The target is D,D-heptose 1,7-bisphosphate phosphatase.

Target sequence: MSRVGAVLFDRDGTLVHDVPYNADPDLVRPVEGAREALGALRARGVRTGVVTNQSGVARGLLTVADVRRVNQRVDALLGPFDVWAVCPHGPGDGCPCRKPRPGMILWAAGRLRTDPADCVVIGDIGADVEAARRAGAHGILVPTPRTRPEETAAAAHVAPDLATAVRAVLDGPPWRRTAAARPPGAGGGEAADVTGRRA

Starting minibinder sequence: GRLEAYKEIFEVLLSYLSKEGGIDVSELKKKSENANEEEMEKLLSEAPFILSDLDVKPSIKAKAVREIHDVIDKYGLDPQDFHLILFA

The two are predicted to dock like this:
């Protein structure tokens, strides 16, 4: 009997519209439906958290204080989140936390006292779902126009928008159902669903 | 305080490096014994890289992280103040 204990969200491109290297809390714009989706999770007792790569810190474009201020605005608009995990490193730093490495997911799950296997990571790029896999958690990709087609094709679970991803979590996540419950074949559906559902 | 919490967190990390990784942690232990707060922050920024690279189950790494959170709670500190240090 595995219930989802927590959902861990990517920030940029998933909860809020992506503004590259944003240091200005006034530029934070929630994605349509985000407030309702988070409310539905909380009404069911599902813990929520944010896991975000912020390479602007390593690049010298942001300070830690800048990141905190923007995160505080996101929390004011969509929170309270039960946990925040932030990676300030660049791609070449070899850190344990920058997605697709699993460190932030492990940190968040540990803070929430939740087994990673009972966590769902929702994000808009392949690094989000791969970090989930490496942590022993589950991932759902919610692509944006900037998401690469190969990321969508490779993801085990894809939803067209945040509301649909959250509904899947609440109504019975796909990894708890048999393969026979998923539609077969390519037809005209999402590419990742076609490629990811044959298992 | 914060310094004591840092030292206890470091001990958790070293315990996992030794037990799960077979790593000789004696030099790291010596560095931490008389370290001040700034020196501990540097040590804490380096040790998680080694733990992350261990070829162990994600559940073992998750257990280490839960023990770190227990220390933070023991000292009544804000976990948000630690997450950047531990994954820097």
């Amino acid at each position: 009997m595995s219930r989802v204990g927590a959902v861990l969200f990517d920030r940029d491109g998933t909860l809020v519209h992506d503004v590259p290297y944003n240091a200005d809390p006034d530029l934070v714009r929630p994605v349509e439906g985000a407030r309702e989706a988070l409310g539905a999770l909380r009404a069911r007792g599902v813990r929520t958290g944010v896991v975000t790569n912020q390479s602007g810190v390593a690049r010298g474009l942001l300070t830690v204080a800048d990141v905190r201020r923007v995160n505080q605005r996101v929390d004011a608009l969509l929170g309270p989140f039960d946990v925040w995990a932030v990676c300030p490193h660049g791609p070449g730093d070899g850190c344990p936390c920058r997605k697709p490495r699993p460190g932030m997911i492990l940190w968040a799950a540990g803070r929430l006292r939740t087994d990673p296997a009972d966590c769902v990571v929702i994000g808009d790029i392949g690094a989000d779902v791969e970090a989930a896999r490496r942590a022993g958690a589950h991932g759902i990709l919610v692509p944006t126009p900037r998401t690469r087609p190969e990321e969508t094709a490779a993801a085990a679970h894809v939803a067209p928008d945040l509301a649909t991803a959250v509904r899947a979590v609440l109504d019975g996540p796909p990894w708890r159902r048999t393969a026979a419950a998923r539609p077969p074949g390519a037809g005209g559906g999402e590419a990742a669903d076609v490629t990811g559902r044959r298992a | 305080g914060r310094l004591e919490a840092y030292k206890e967190i470091f001990e958790v990390l070293l315990s996992y490096l030794s037990k799960e990784g077979g790593i000789d942690v004696s030099e790291l232990k010596k560095k931490s014994e008389n370290a001040n707060e700034e020196e501990m922050e540097k040590l804490l920024s380096e040790a998680p890289f080694i733990l992350s690279d261990l070829d162990v189950k994600p559940s073992i790494k998750a257990k280490a992280v839960r023990e770190i959170h227990d220390v933070i709670d023991k000292y009544g500190l804000d976990p948000q103040d630690f997450h950047l240090i531990l994954f820097a």

Every structure and outcome here is a computer prediction, with nothing measured in the lab.

Is H69E expected to increase the binder's affinity for the target? The binder's His69, in helix 4, lies against the target's Trp107, Gly110 and Arg111, and hydrogen bonds to the backbone of Trp107 and Arg111. The answer is no: a large decrease is expected, and the starting design stays. The variant cannot be placed reliably on the target, so there are no new contacts to inspect. Perhaps a negative charge is poorly tolerated so close to the target's backbone, even with an arginine nearby.

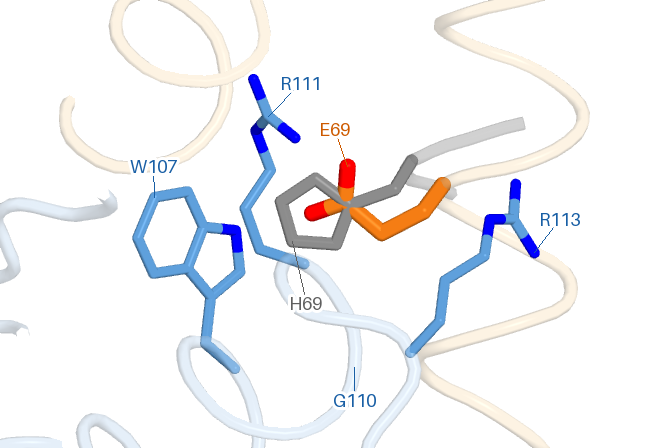
H69E, with the old side chain in gray, the new one in orange, and the target's Trp107, Gly110, Arg111 and Arg113 in blue. The close-ups each come from a single predicted structure, whose polar contacts are dashed; some don't hold up in repeat predictions, and the text doesn't count them.

Is predicted binding lower or higher after F82M, which replaces a helix 5 phenylalanine that only grazes the target's Trp107? Higher, making this the best design so far. Methionine is just as marginal a neighbor to Trp107, and the binder's Phe87 loses touch with the target's Gly103, so the contacts don't explain the gain.

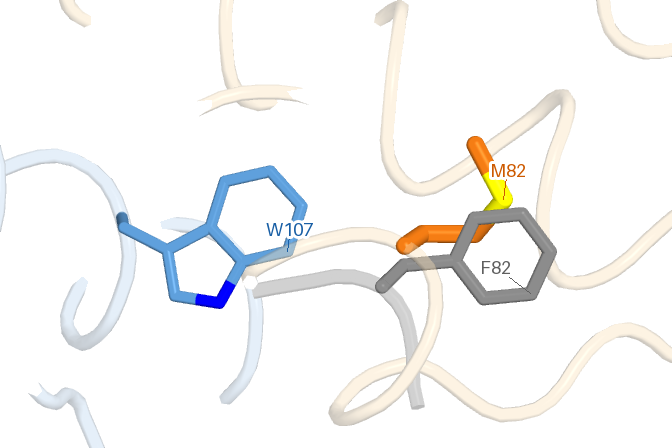
F82M beside the target's Trp107.

The binder's Val65, in helix 4, rests on the target's Leu106 and Trp107. What is the expected affinity change for V65F? A large increase, and the mutation joins F82M in the best design so far. Phenylalanine meets the same residues, while the binder's Ile68 now reaches the target's Trp107 and its Leu84 reaches the target's Pro88. A broad aromatic ring probably covers this hydrophobic patch more fully than a short valine can.

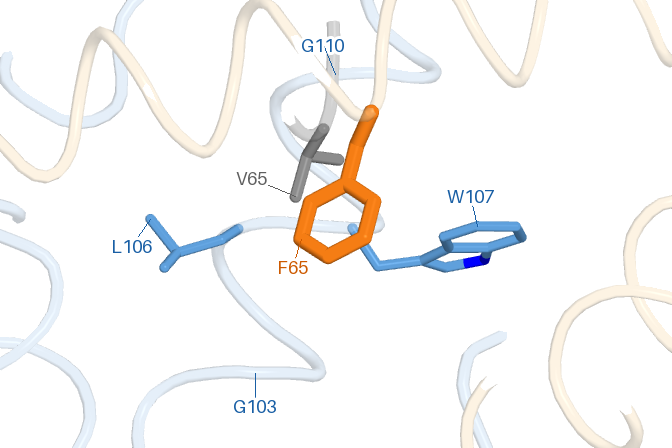
V65F with the target's Gly103, Leu106, Trp107 and Gly110.

The binder's Asp55 sits in a loop with no lasting target contact, while its His83, in helix 5, touches the target's Trp107 and hydrogen bonds to the backbone of Val86. How does D55E+H83L look for binding? Unremarkable, with predicted binding about the same, so neither mutation is kept. Glu55 stays out of the interface, and Leu83 lies against the target's Ala85 and Trp107. The binder's Gln80 takes over the bond to Val86, which may offset losses such as the salt bridge from its Asp81 to the target's Arg68.

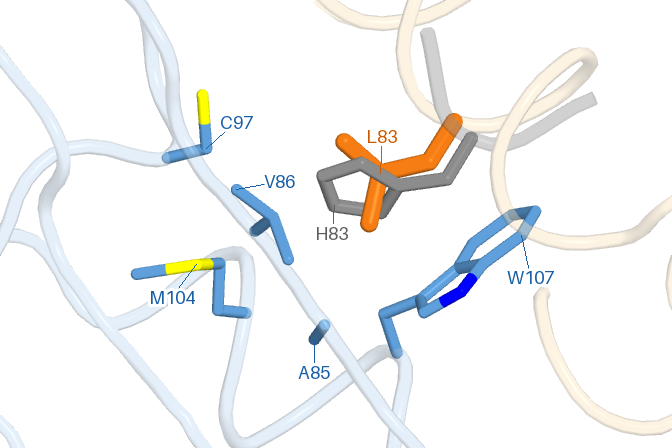
H83L with the target's Ala85, Val86 and Trp107.

In helix 4, the binder's Arg66 leans on the target's Gly110 and Arg113, putting positive charges close together. Does R66E weaken binding? No, predicted binding looks unaffected, and Arg66 stays. Glutamate keeps the same neighbors without the repulsion, and the binder's Asp73 gains a salt bridge to the target's Arg113. Water may screen these charges enough that a better match counts for little.

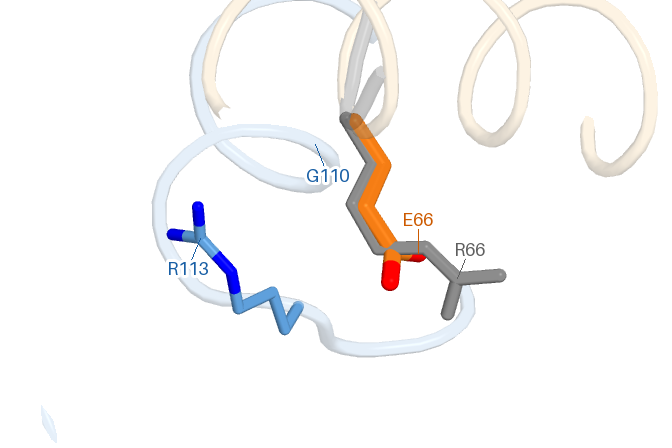
R66E beside the target's Gly110 and Arg113.

What's F49L likely to do to binding, given that the binder's Phe49, in helix 3, touches the target's Cys95 and Pro96? Likely nothing, by this prediction, and it is not kept. Leucine holds on to Pro96 alone, suggesting that this target loop doesn't need an aromatic partner here.

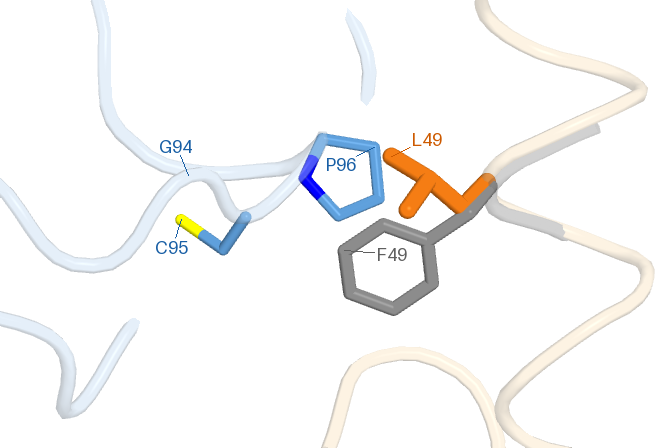
F49L with the target's Gly94, Cys95 and Pro96.

The binder's Phe65 covers the target's Leu106 and Trp107. Its Phe87, in helix 5, meets the target's Pro96, Cys97 and Trp107 and makes a backbone hydrogen bond to His89. Is F65P+F87Y expected to increase affinity? No; a large decrease is expected, and both mutations are dropped. The new residues keep the same partners, though the binder's Arg66 and Leu84 lose contact with the target's Gly110 and Val64, respectively. Proline tends to disrupt helices and offers much less surface, which makes it a plausible cause, but this design cannot separate its effect from tyrosine's.

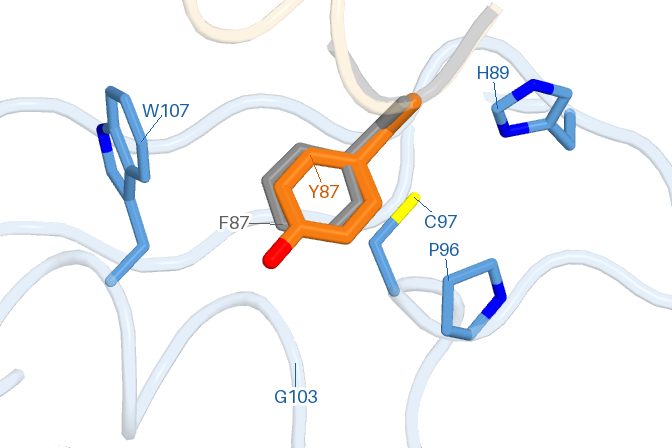
F87Y with the target's His89, Pro96, Cys97 and Trp107.

The binder's Asp81, in helix 5, forms a salt bridge with the target's Arg68. Is predicted binding lower or higher after D81N? Neither; it is essentially the same, and Asp81 stays. Asparagine hydrogen bonds to the same arginine, so a neutral polar partner seems to serve as well as a charged one.

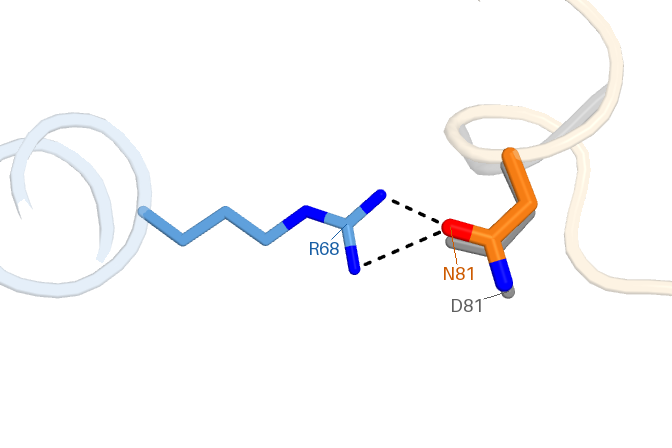
D81N beside the target's Arg68.

What is the expected affinity change for P58L, at a helix 4 proline that touches the target's Ala135? A large decrease, so the proline stays. Leucine still reaches Ala135, but farther along the helix the binder's Lys61 leaves the target's Leu106, and its His69 bonds to the backbone of the target's Arg111 instead of the side chain. Other contacts appear, including a salt bridge from the binder's Asp73 to the target's Arg113. Proline may help set the start of this helix, with the bulkier leucine changing how it sits.

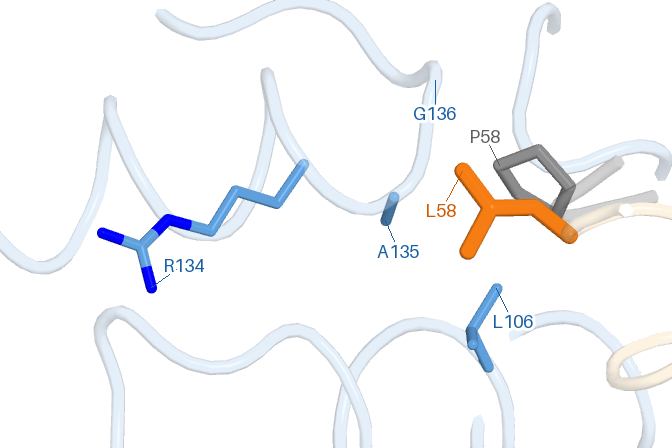
P58L with the target's Leu106, Arg134, Ala135 and Gly136.

How does H83M look for binding, as it replaces the histidine that touches the target's Trp107 and bonds to the Val86 backbone? Unremarkable, with no real change predicted, and it is not kept. Methionine spreads across the target's Ala85, Val86, Met104 and Trp107, and the binder's Gln80 again picks up the backbone bond. Nonpolar contact here seems to be worth about as much as what histidine supplies.

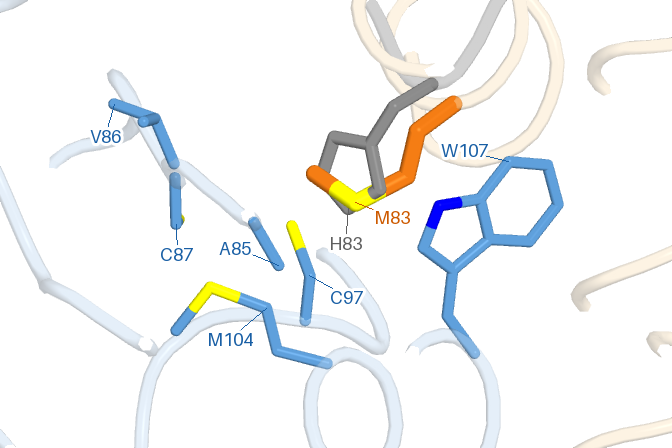
H83M with the target's Ala85, Val86, Met104 and Trp107.

Does F87G weaken binding by removing the ring that lies against the target's Pro96, Cys97 and Trp107? No, computed binding looks unaffected, and the best design so far keeps Phe87. Glycine only skims the target's His89 and the stretch from Cys95 to Cys97, and the backbone bond to His89 is gone. Meanwhile the binder's Phe49, Ser52 and Pro79 gain contact with the target's Gly94, Pro96 and Arg111, respectively. These may compensate, or the ring may contribute less than its position suggests.

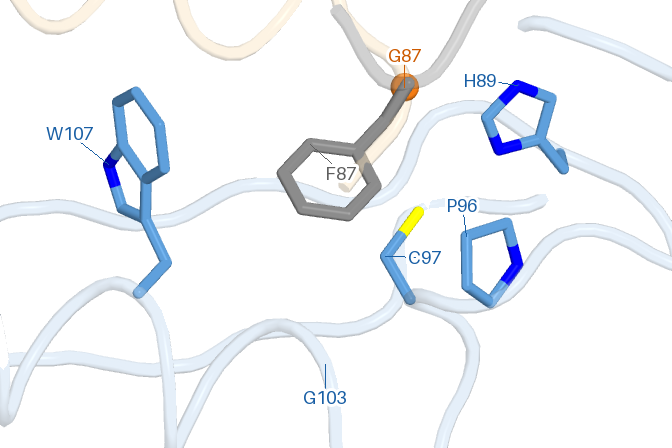
F87G with the target's His89, Pro96, Cys97 and Trp107.

What's F65M likely to do to binding, with methionine replacing the ring on the target's Leu106 and Trp107? Likely diminish it, according to the prediction, so Phe65 stays. Methionine touches the same residues, and the binder even adds contacts through Pro79 and Ala88. Since valine also fares worse than phenylalanine, the patch appears to prefer a large, flat, rigid side chain over one that is merely hydrophobic.

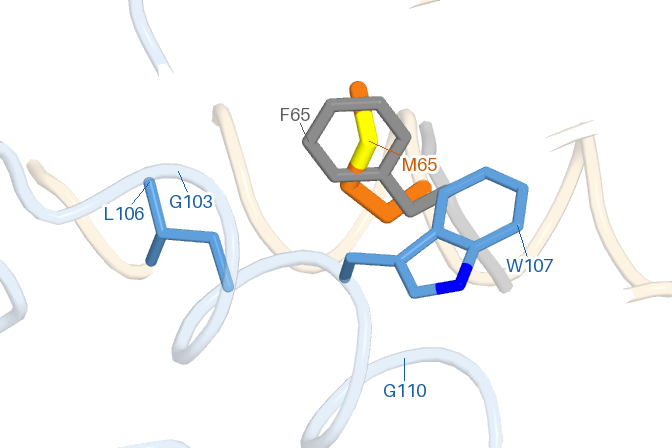
F65M with the target's Gly103, Leu106, Trp107 and Gly110.

In helix 3, the binder's Pro48 just brushes the target's Pro96, while its Phe49 rests on Cys95 and Pro96 of that same target loop. Is P48V+F49K expected to increase affinity? Yes, an increase is expected, and both mutations enter the best design so far. Val48 remains at the fringe, Lys49 lies against Pro96, and the binder's Ser52 now touches that proline too. Removing a proline may steady helix 3, and lysine may suit a partly exposed site, but neither mutation is tested alone, so the credit belongs to the pair.

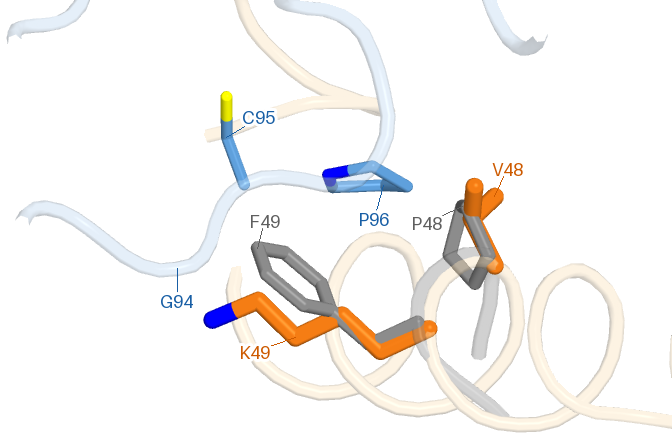
P48V+F49K with the target's Gly94, Cys95 and Pro96.

The binder's Pro79, in helix 5, makes only glancing contact with the target's Trp107 and Arg111. Is predicted binding lower or higher after P79E? Neither; it is essentially the same, and the mutation is left out. Glutamate settles against both residues and forms a salt bridge with Arg111, while the binder's Gln80 loses the target's Trp84. Arg111 already pairs with the binder's Asp73, so another acid may add little.

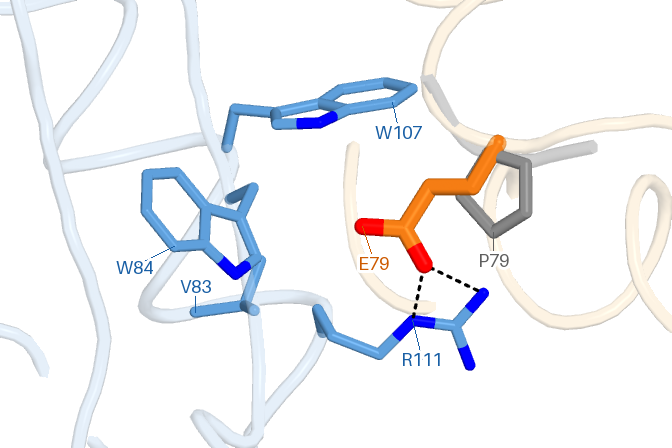
P79E with the target's Trp84, Trp107 and Arg111.

In the best design so far, His83 touches the target's Cys97 and Trp107 and bonds to the Val86 backbone. What is the expected affinity change for H83L on its own? None to speak of, so histidine stays. Leucine again meets the target's Ala85 and Trp107, while the binder's Gln80 leaves the target's Trp84 to bond with the Val86 backbone. It looks like an even trade, much as it did alongside D55E.

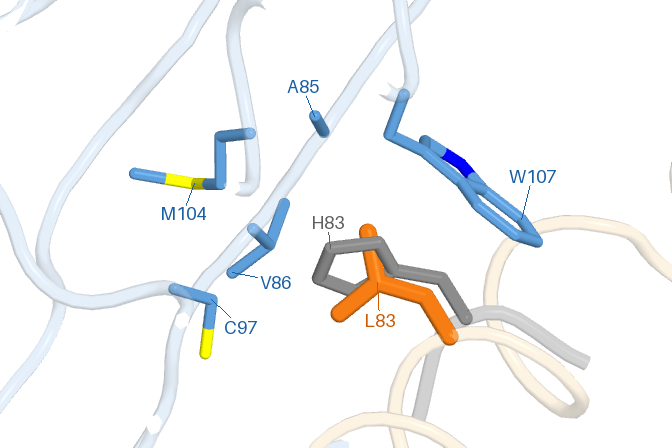
H83L with the target's Ala85, Val86, Cys97 and Trp107.

The binder's His69 lies along the target's Trp107, Gly110 and Arg111, hydrogen bonding to Arg111 and to the Trp107 backbone. How does H69N look for binding? Unremarkable, with predicted binding unchanged, and it is not kept. Asparagine still touches Trp107 and bonds to Arg111, but gives up Gly110 and the backbone bond. That bond therefore seems dispensable, and the earlier trouble with glutamate more likely reflects its charge than the loss of histidine.

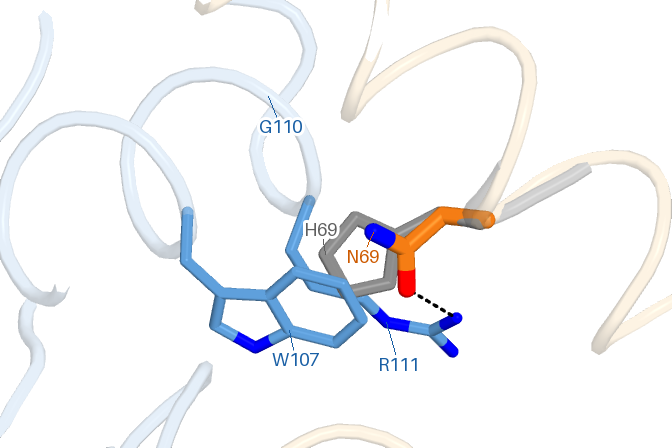
H69N with the target's Trp107, Gly110 and Arg111.

Does H83M weaken binding now that P48V+F49K is in place and the histidine meets the target's Cys97 as well as Val86 and Trp107? No, modelled binding looks unaffected, and His83 remains. Methionine contacts the target's Ala85, Met104 and Trp107. This time no replacement bond to the Val86 backbone appears, suggesting that the interface can do without it.

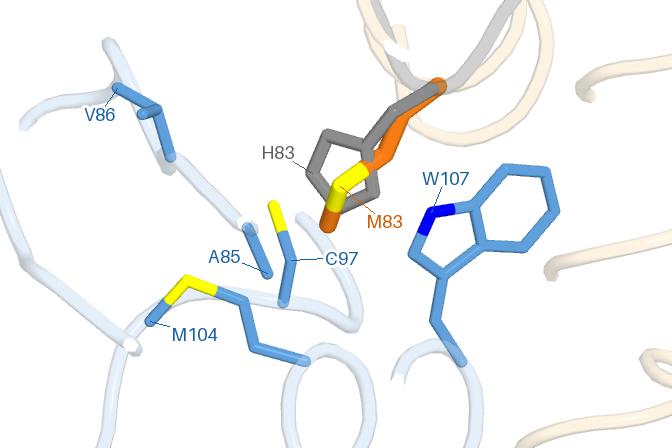
H83M with the target's Ala85, Val86, Cys97, Met104 and Trp107.

The best design overall carries P48V+F49K+V65F+F82M and is predicted to bind far better than the starting design.

Its sequence: GRLEAYKEIFEVLLSYLSKEGGIDVSELKKKSENANEEEMEKLLSEAVKILSDLDVKPSIKAKAFREIHDVIDKYGLDPQDMHLILFA

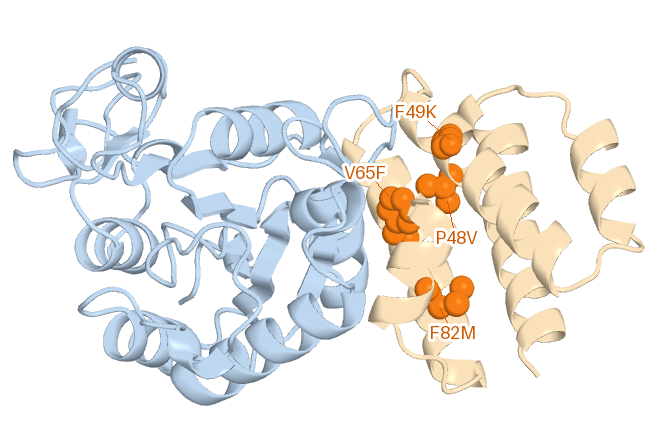
The whole final complex, with the target in pale blue, the binder in pale orange and the side chains that differ from the start as orange spheres.

What the predictions favor most is good coverage of the target's Leu106 and Trp107. Phenylalanine at binder position 65 does this better than valine or methionine, with the binder's Ile68, Ile72 and Leu86 adding hydrophobic contact around the tryptophan. On the same helix as Phe65, the predictions favor proline at position 58 and a neutral polar residue, histidine or asparagine, at 69. They also favor methionine at 82 and the Val48 and Lys49 pair, although direct contacts explain little of those gains.

Elsewhere the binder has more freedom. Position 83 accepts histidine, leucine or methionine, and position 87 can lose its ring. The binder's Asp70, Asp73 and Asp81 pair with the target's Arg113, Arg111 and Arg68, respectively, but asparagine serves equally well at 81, and extra acids at 66 or 79 bring no predicted benefit. The choices to avoid, by these predictions, are glutamate at 69, leucine at 58, giving up the aromatic ring at 65, and the F65P+F87Y combination.